A nanobody against a Cytophagales S23 ribosomal protein

Our target is a protein from Cytophagales annotated as an S23 ribosomal protein, or possibly one domain of it. The site we are looking at is mostly helical. It brings together stretches from near both ends of the chain, and it mixes hydrophobic side chains with polar and charged ones.

Here is the target: MAKVEQFEDLIVWQEGLAQAIGIYKLLADCKDYSLRDQMRRSSVSVPSNIAEGFERHANKEFIRFLRIAKGSNGELRTQIHLAVAVNLLDAETGQALIAKSRVISSMLQNLIKTRLERF

And here is the starting nanobody: QVQLQESGGGLVQAGGSLRLSCTTSGFTDDIYLMSWFRQAPGEEREFVGEILVGTGTTRYADSVKGRFTISRDNAKNTFYLQMNSLKTEDTAVYYCARLDPNYTSGSAEYADPWGQGTQVTVSS

The two are predicted to dock like this:
Amino acid sequence: MAKVEQFEDLIVWQEGLAQAIGIYKLLADCKDYSLRDQMRRSSVSVPSNIAEGFERHANKEFIRFLRIAKGSNGELRTQIHLAVAVNLLDAETGQALIAKSRVISSMLQNLIKTRLERF
Amino acid sequence: QVQLQESGGGLVQAGGSLRLSCTTSGFTDDIYLMSWFRQAPGEEREFVGEILVGTGTTRYADSVKGRFTISRDNAKNTFYLQMNSLKTEDTAVYYCARLDPNYTSGSAEYADPWGQGTQVTVSS
Repeated sequence: MAKVEQFEDLIVWQEGLAQAIGIYKLLADCKDYSLRDQMRRSSVSVPSNIAEGFERHANKEFIRFLRIAKGSNGELRTQIHLAVAVNLLDAETGQALIAKSRVISSMLQNLIKTRLERF
Repeated sequence: QVQLQESGGGLVQAGGSLRLSCTTSGFTDDIYLMSWFRQAPGEEREFVGEILVGTGTTRYADSVKGRFTISRDNAKNTFYLQMNSLKTEDTAVYYCARLDPNYTSGSAEYADPWGQGTQVTVSS
């Protein structure tokens, strides 16, 4: 795999950050503070763990933190399903967010596979 | 076999518009970057913009931001580069390329495959 100079260059980090920004904006007026805070924390954890794994400068650590980021993304996707089910988000908005979360999970899975096979 | 073919280039006056097309065949992946690059005579290939297939997220080089737009047709086999407010500095051969999003965004070094290019000439 070609060398990436900084974690900000990773598309999956950029997409994770954009997702977190979207969650913050979407829930700005949410009155369910518990679910809002949980969703915001899960969403921040995705790009944060990607960055932390990268900054450890060891392939095993990068893979470990990519897996943690993927787990946090699954937690967020669960919370989006819940938010739709309890009418905090409309179904159309929820489906768009779930689709984006699934893309991020696929990108993380593919990056983990690449790091396992080629490093 | 994955192939890319650009079309839509030509001669246009400064201030004008052109739309380039990139037709894909043989693509099986659900997630990839489709990127546009350009190369003026004597220069290296320069990143223009890209779309992440999967999310629809777009990015653009500062030199074209606000003037160029990338989109995809509903049949999902053609990408467009809409170029507005063209300047003579936009004169170049334009290429589309597929990039693996696991690497650096906008890096010509890791593009595979490339199209053959289409010439855009902007006259004053």

Residues are numbered sequentially along each chain, with no antibody numbering scheme. The structures, and the effect of every change, are inferred from a model's predictions rather than measured. Each step begins from the best design so far, which we'll call the parent sequence.

We begin with three changes: L to G at position 52 and R to L at position 59, both in CDR2, and P to Y at position 101 in CDR3. Predicted binding is weaker. The model cannot place either nanobody on the target with confidence, so there are no contacts to explain the difference, and we keep the starting sequence.

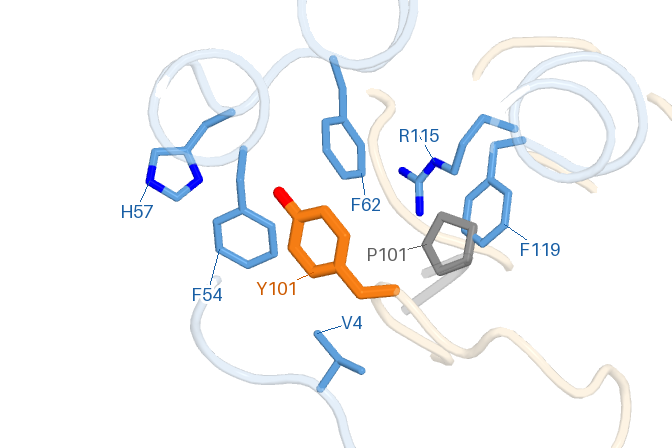
P to Y at position 101, with the old binder laid onto the new pose, showing the old side chain in gray, the new in orange, and target residues including F54, H57 and F62 in blue. In every panel, a dashed line is a polar contact in that particular model; only those that persist from model to model count as bonds in the text.

Next come L to P at position 33 in CDR1 and, in CDR3, L to G at position 99 and N to F at position 102. Together they are predicted to improve binding greatly, and this becomes the parent sequence. We now have a defined interface. The binder's F102 lays its ring against the target's N110, L111 and T114, while its backbone hydrogen bonds to the backbone of target I11. The new proline also rests on I11, and the glycine makes no consistent contact. Burying an aromatic ring is a plausible source of the gain, but the proline and glycine could also reshape the loops, and we cannot divide the credit.

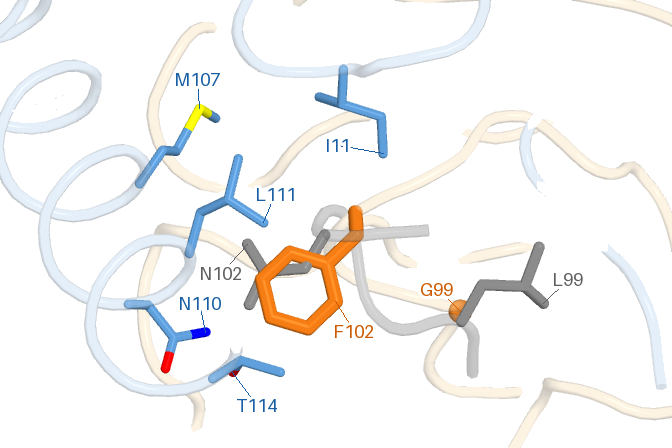
N to F at position 102 and L to G at position 99, with target I11, M107, N110, L111 and T114.

Now take T to F at position 57, in CDR2. The result is much less likely to bind, by the model. The threonine sits against the target's E15 and hydrogen bonds to it; with phenylalanine, no reliable pose remains. A bulky ring with no hydrogen bond donor is probably a poor partner for that carboxylate.

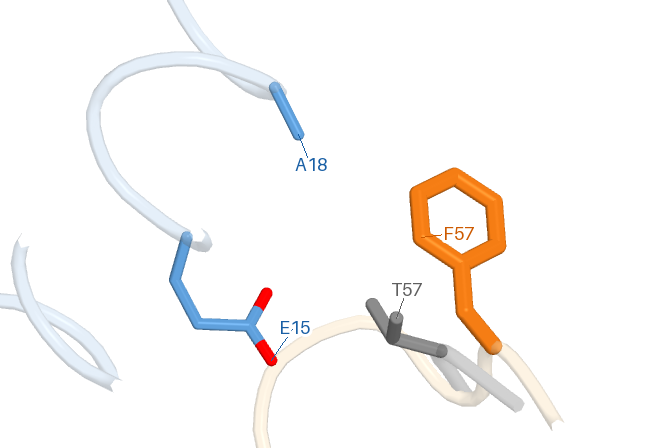
T to F at position 57, with target E15 and A18.

The next step combines T to G at position 55, F to Y at position 102 and T to R at position 104. Predicted binding is far weaker. In the parent, the binder's T55 hydrogen bonds to target E15. Its T104 pairs backbones with target D9, touches I11 and hydrogen bonds to Q14. With both threonines replaced and a hydroxyl added to the ring beside target L111, the placement becomes uncertain. Any of the three could be responsible.

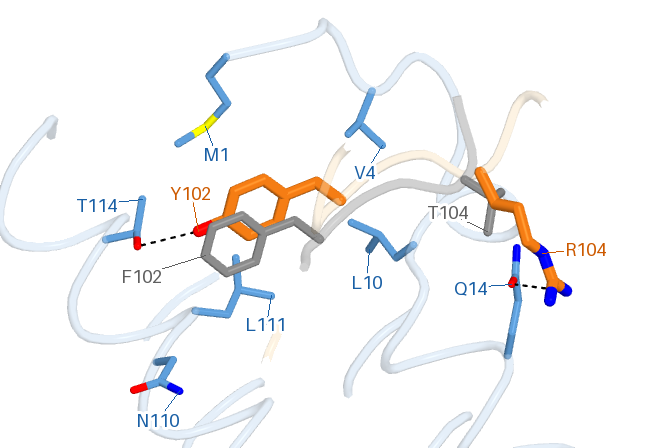
F to Y at position 102 and T to R at position 104, with target residues including Q14, N110, L111 and T114.

Then we have Y to W at position 103, in CDR3. This is predicted to be helpful, and we carry it forward. Tyrosine lay against the target's V4 and L10. Tryptophan keeps L10, gives up V4, and reaches the target's E5, D9 and F54. Its larger, more hydrophobic ring may suit this partly nonpolar surface better.

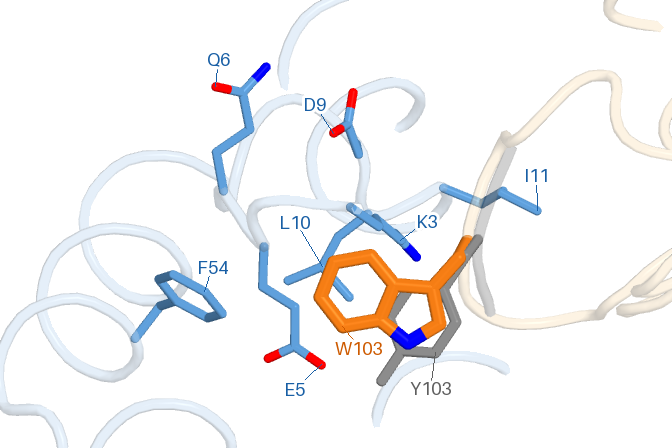
Y to W at position 103, with target residues including E5, D9, L10 and F54.

On that parent we try G to R at position 54, D to I at position 100 and W to I at position 103. This is expected to be a much weaker binder, so we set it aside. Beforehand, the binder's G54 only grazed target V103, its D100 only grazed target I11, and the tryptophan made the contacts we just saw. Afterward there is no dependable pose, so we cannot tell which change does the damage.

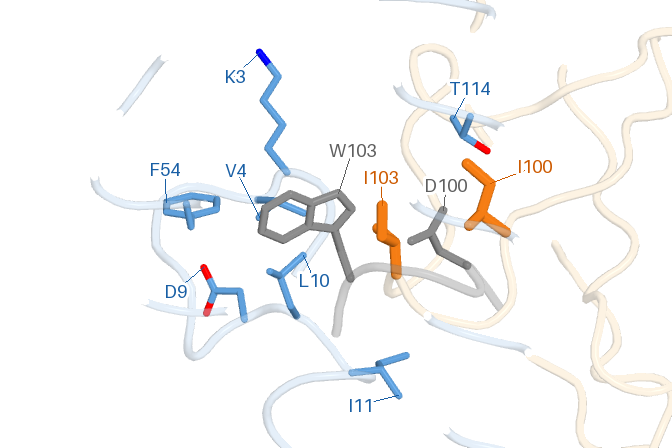
W to I at position 103 and D to I at position 100, with target residues including V4, D9, L10 and I11.

P to V at position 101 is predicted to impair binding. Proline brushes the target's I11, and valine brushes both I11 and N110, so the contacts explain little. Perhaps proline's restricted backbone helps hold CDR3 in shape. The proline stays.

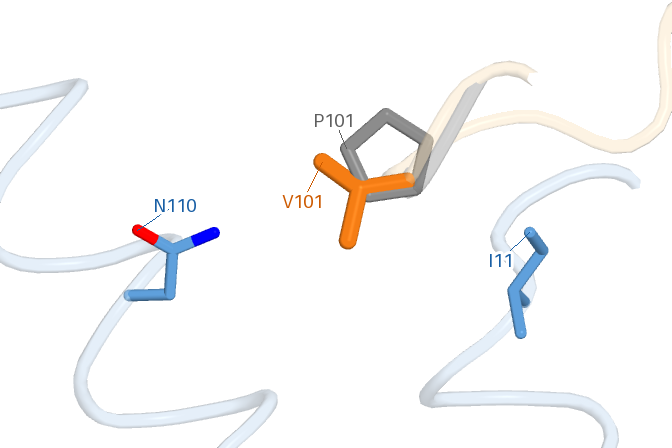
P to V at position 101, with target I11 and N110.

Back in CDR2, we make T to G at position 55 alone. Predicted binding is much weaker. Threonine hydrogen bonded to target E15 and fitted against both E15 and V103, whereas glycine holds no steady contact. The loss spreads, too: the binder's I31 comes away from target S106 and M107, and its L52 from E15. This threonine seems to help seat both CDR1 and CDR2.

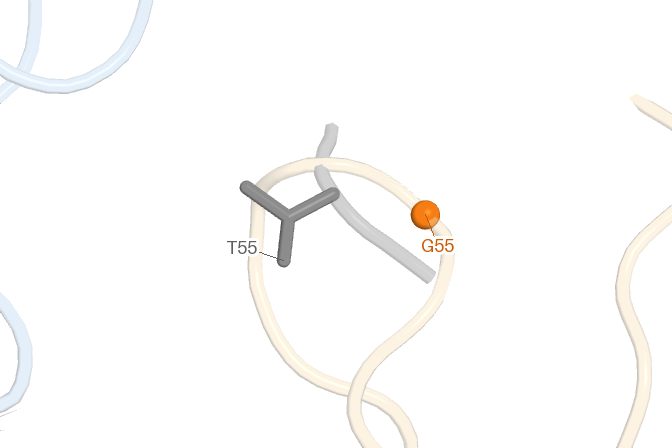
T to G at position 55, with the old binder laid onto the new pose and no target residues drawn.

What about T to A at position 55? The change is predicted to be very harmful. Alanine makes only glancing contact with the target's E15, K100 and V103, and the hydrogen bond is gone. So glycine's flexibility is unlikely to be the whole explanation for the previous result, since a methyl group does not stand in for threonine either.

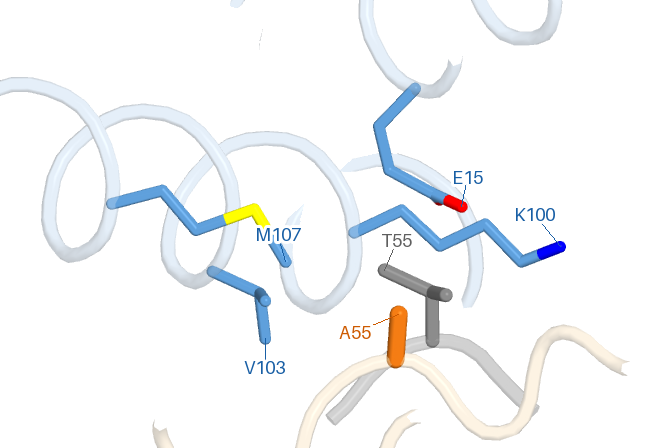
T to A at position 55, with target E15, K100, V103 and M107.

With T to S at position 55, predicted binding is weaker, though the drop is less severe. Serine hydrogen bonds to target E15 through both side chain and backbone, and the binder's G54 adds a backbone bond to it. But the packing against target V103 goes, the binder's T57 loses its bond to E15, and its L52 leaves target M107. The three replacements together suggest that the hydroxyl does part of the job and threonine's methyl group completes the fit. We keep threonine.

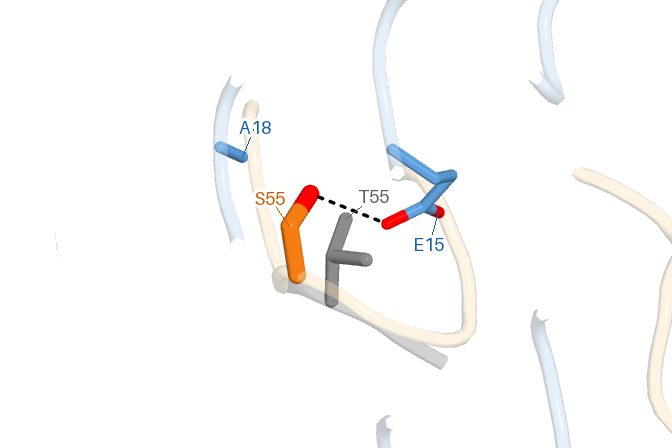
T to S at position 55, with the old binder laid onto the new pose, beside target E15 and A18.

Now we take W to I at position 103 alone. The design is more likely to bind, by the model, and becomes the parent sequence. Isoleucine keeps the contact with target D9 and trades E5, L10 and F54 for A2 and V4. Meanwhile the binder's F102 picks up target M1, and its Y110 picks up target A2. A compact hydrophobic side chain may let the target's N-terminal tail settle against CDR3. This also suggests that the earlier triple change suffered from what happened at positions 54 or 100, or from the combination.

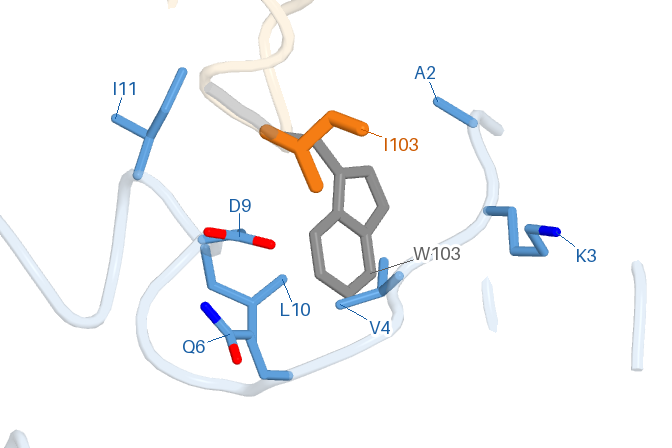
W to I at position 103, with target residues including A2, V4, D9 and L10.

G to L at position 54 is predicted to impair binding sharply. Where glycine hardly reached target V103, leucine presses on V103 and M107, and the binder's D100 gains a hydrogen bond to the backbone of target A2. However, the binder's L52 loses target E15 and M107, and its I31 loses S106. The added bulk appears to make its contacts by displacing its neighbors.

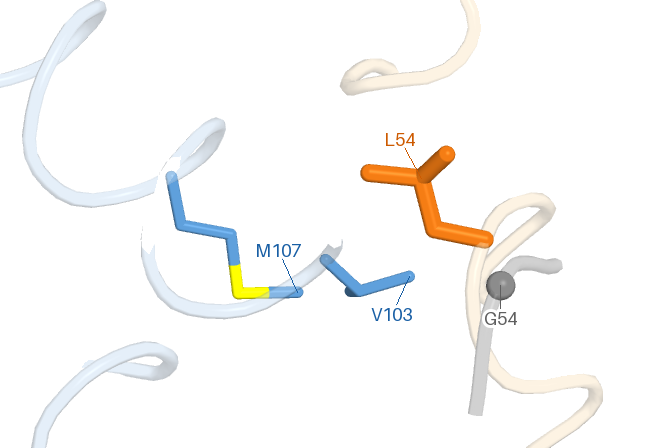
G to L at position 54, with target V103 and M107.

Next is T to D at position 57, which is expected to give a weaker binder. Aspartate forms a salt bridge with the target's K100, and the binder's P33 gains contact with target I11. But threonine's hydrogen bond to target E15 is replaced by two negative charges close together. That repulsion and the lost bond probably outweigh the salt bridge.

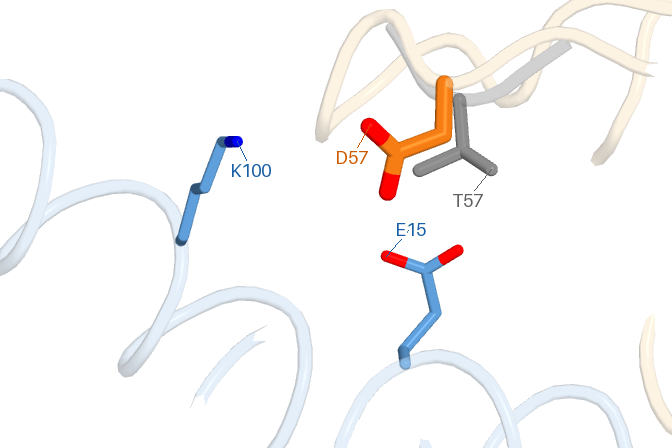
T to D at position 57, with target E15 and K100.

For I to R at position 103, predicted binding is far weaker. Arginine still lies against the target's A2 and V4, and it hydrogen bonds to the backbone of K3, but the contact with D9 disappears. The contacts alone hardly explain so large a drop. One possibility is the cost of partly burying a charge where tyrosine, tryptophan and isoleucine were all neutral.

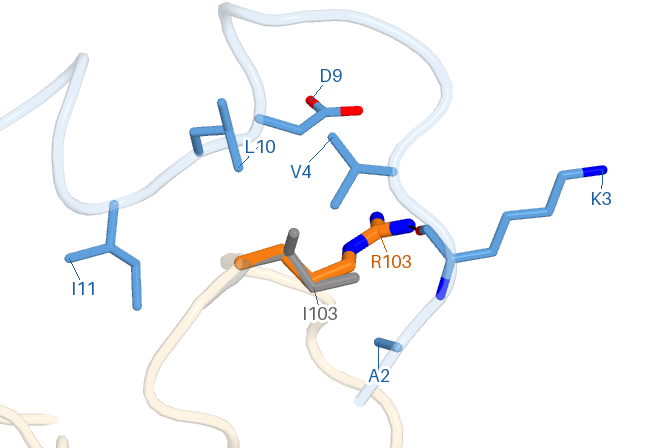
I to R at position 103, with target residues including A2, K3, V4 and D9.

G to M at position 54 makes the design much less likely to bind, by the model. Like leucine, methionine reaches the target's V103 and M107. This time the binder's I31 loses its hold on target S106, M107 and N110. Even a flexible side chain seems to crowd a spot that glycine leaves open.

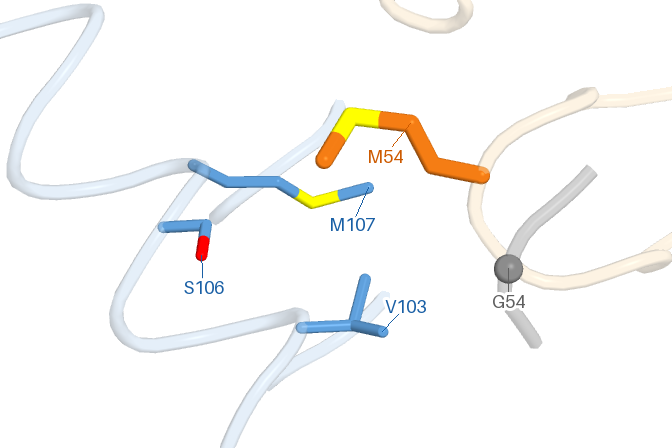
G to M at position 54, with target V103, S106 and M107.

In CDR1, I to D at position 31 is predicted to be strongly harmful. Isoleucine covered the target's S106, M107 and N110, along one face of a helix. Aspartate offers only a hydrogen bond to N110, which is probably poor compensation for losing nonpolar packing around the methionine.

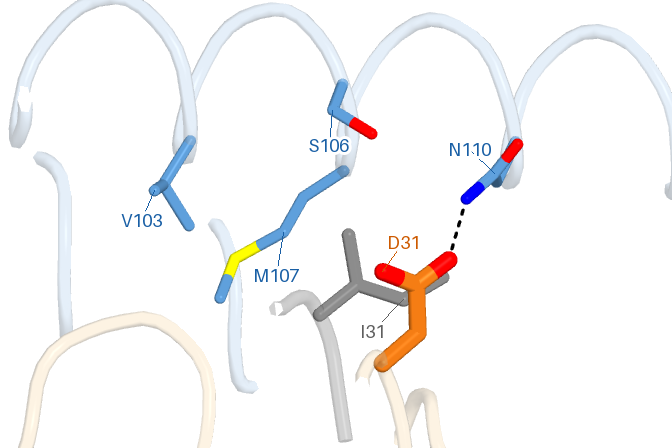
I to D at position 31, with target V103, S106, M107 and N110.

F to K at position 102 is expected to give a far weaker binder. Phenylalanine sat among the target's M1, N110, L111 and T114, with its backbone bonded to I11. With lysine, the model no longer settles on a pose. A flexible, charged chain presumably cannot fill that largely nonpolar space as the ring does.

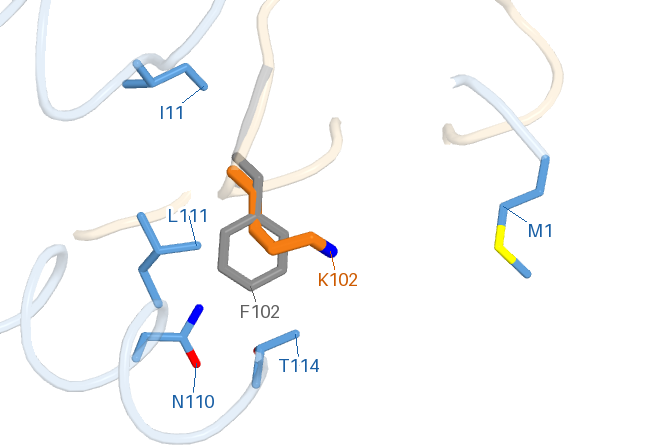
F to K at position 102, with target M1, I11, N110, L111 and T114.

The best design overall is therefore the parent sequence we reached by placing isoleucine alone at position 103. Relative to the start, it carries L to P at position 33, L to G at position 99, N to F at position 102 and Y to I at position 103. Its predicted binding is far stronger than the starting nanobody's, and its interface is modelled with confidence.

Here is its sequence: QVQLQESGGGLVQAGGSLRLSCTTSGFTDDIYPMSWFRQAPGEEREFVGEILVGTGTTRYADSVKGRFTISRDNAKNTFYLQMNSLKTEDTAVYYCARGDPFITSGSAEYADPWGQGTQVTVSS

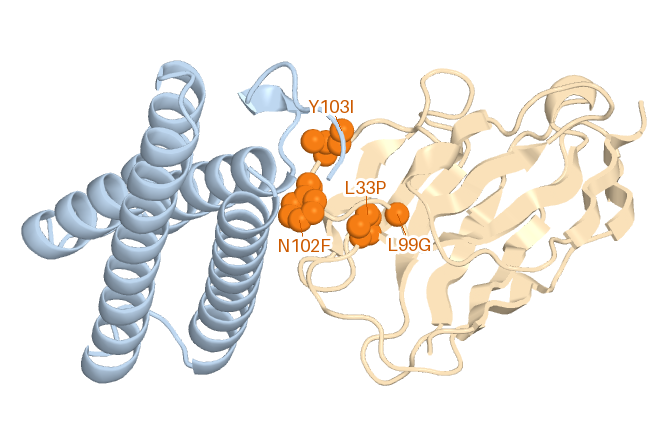
The whole final complex, with the target in pale blue, the binder in pale orange and the side chains that differ from the start as orange spheres.

So what does this target want from a binder? In CDR3, the predictions favor phenylalanine at position 102, against target L111 and T114, and a compact hydrophobic residue at 103, against the target's N-terminal tail. The binder's F102 and T104 also pair their backbones with target I11 and D9. In CDR2, the predictions favor threonines at 55 and 57, both hydrogen bonding to target E15, with leucine at 52 packing alongside and glycine at 54 leaving room. In CDR1, they favor isoleucine at 31, over target M107.

They argue against charge at binder positions 31, 102 and 103, bulk at 54, an acid or a large ring at 57, trimming the threonine at 55, and swapping the proline at 101 for valine. Above all, they warn against winning a new contact at the expense of the binder's hold on target E15 and M107.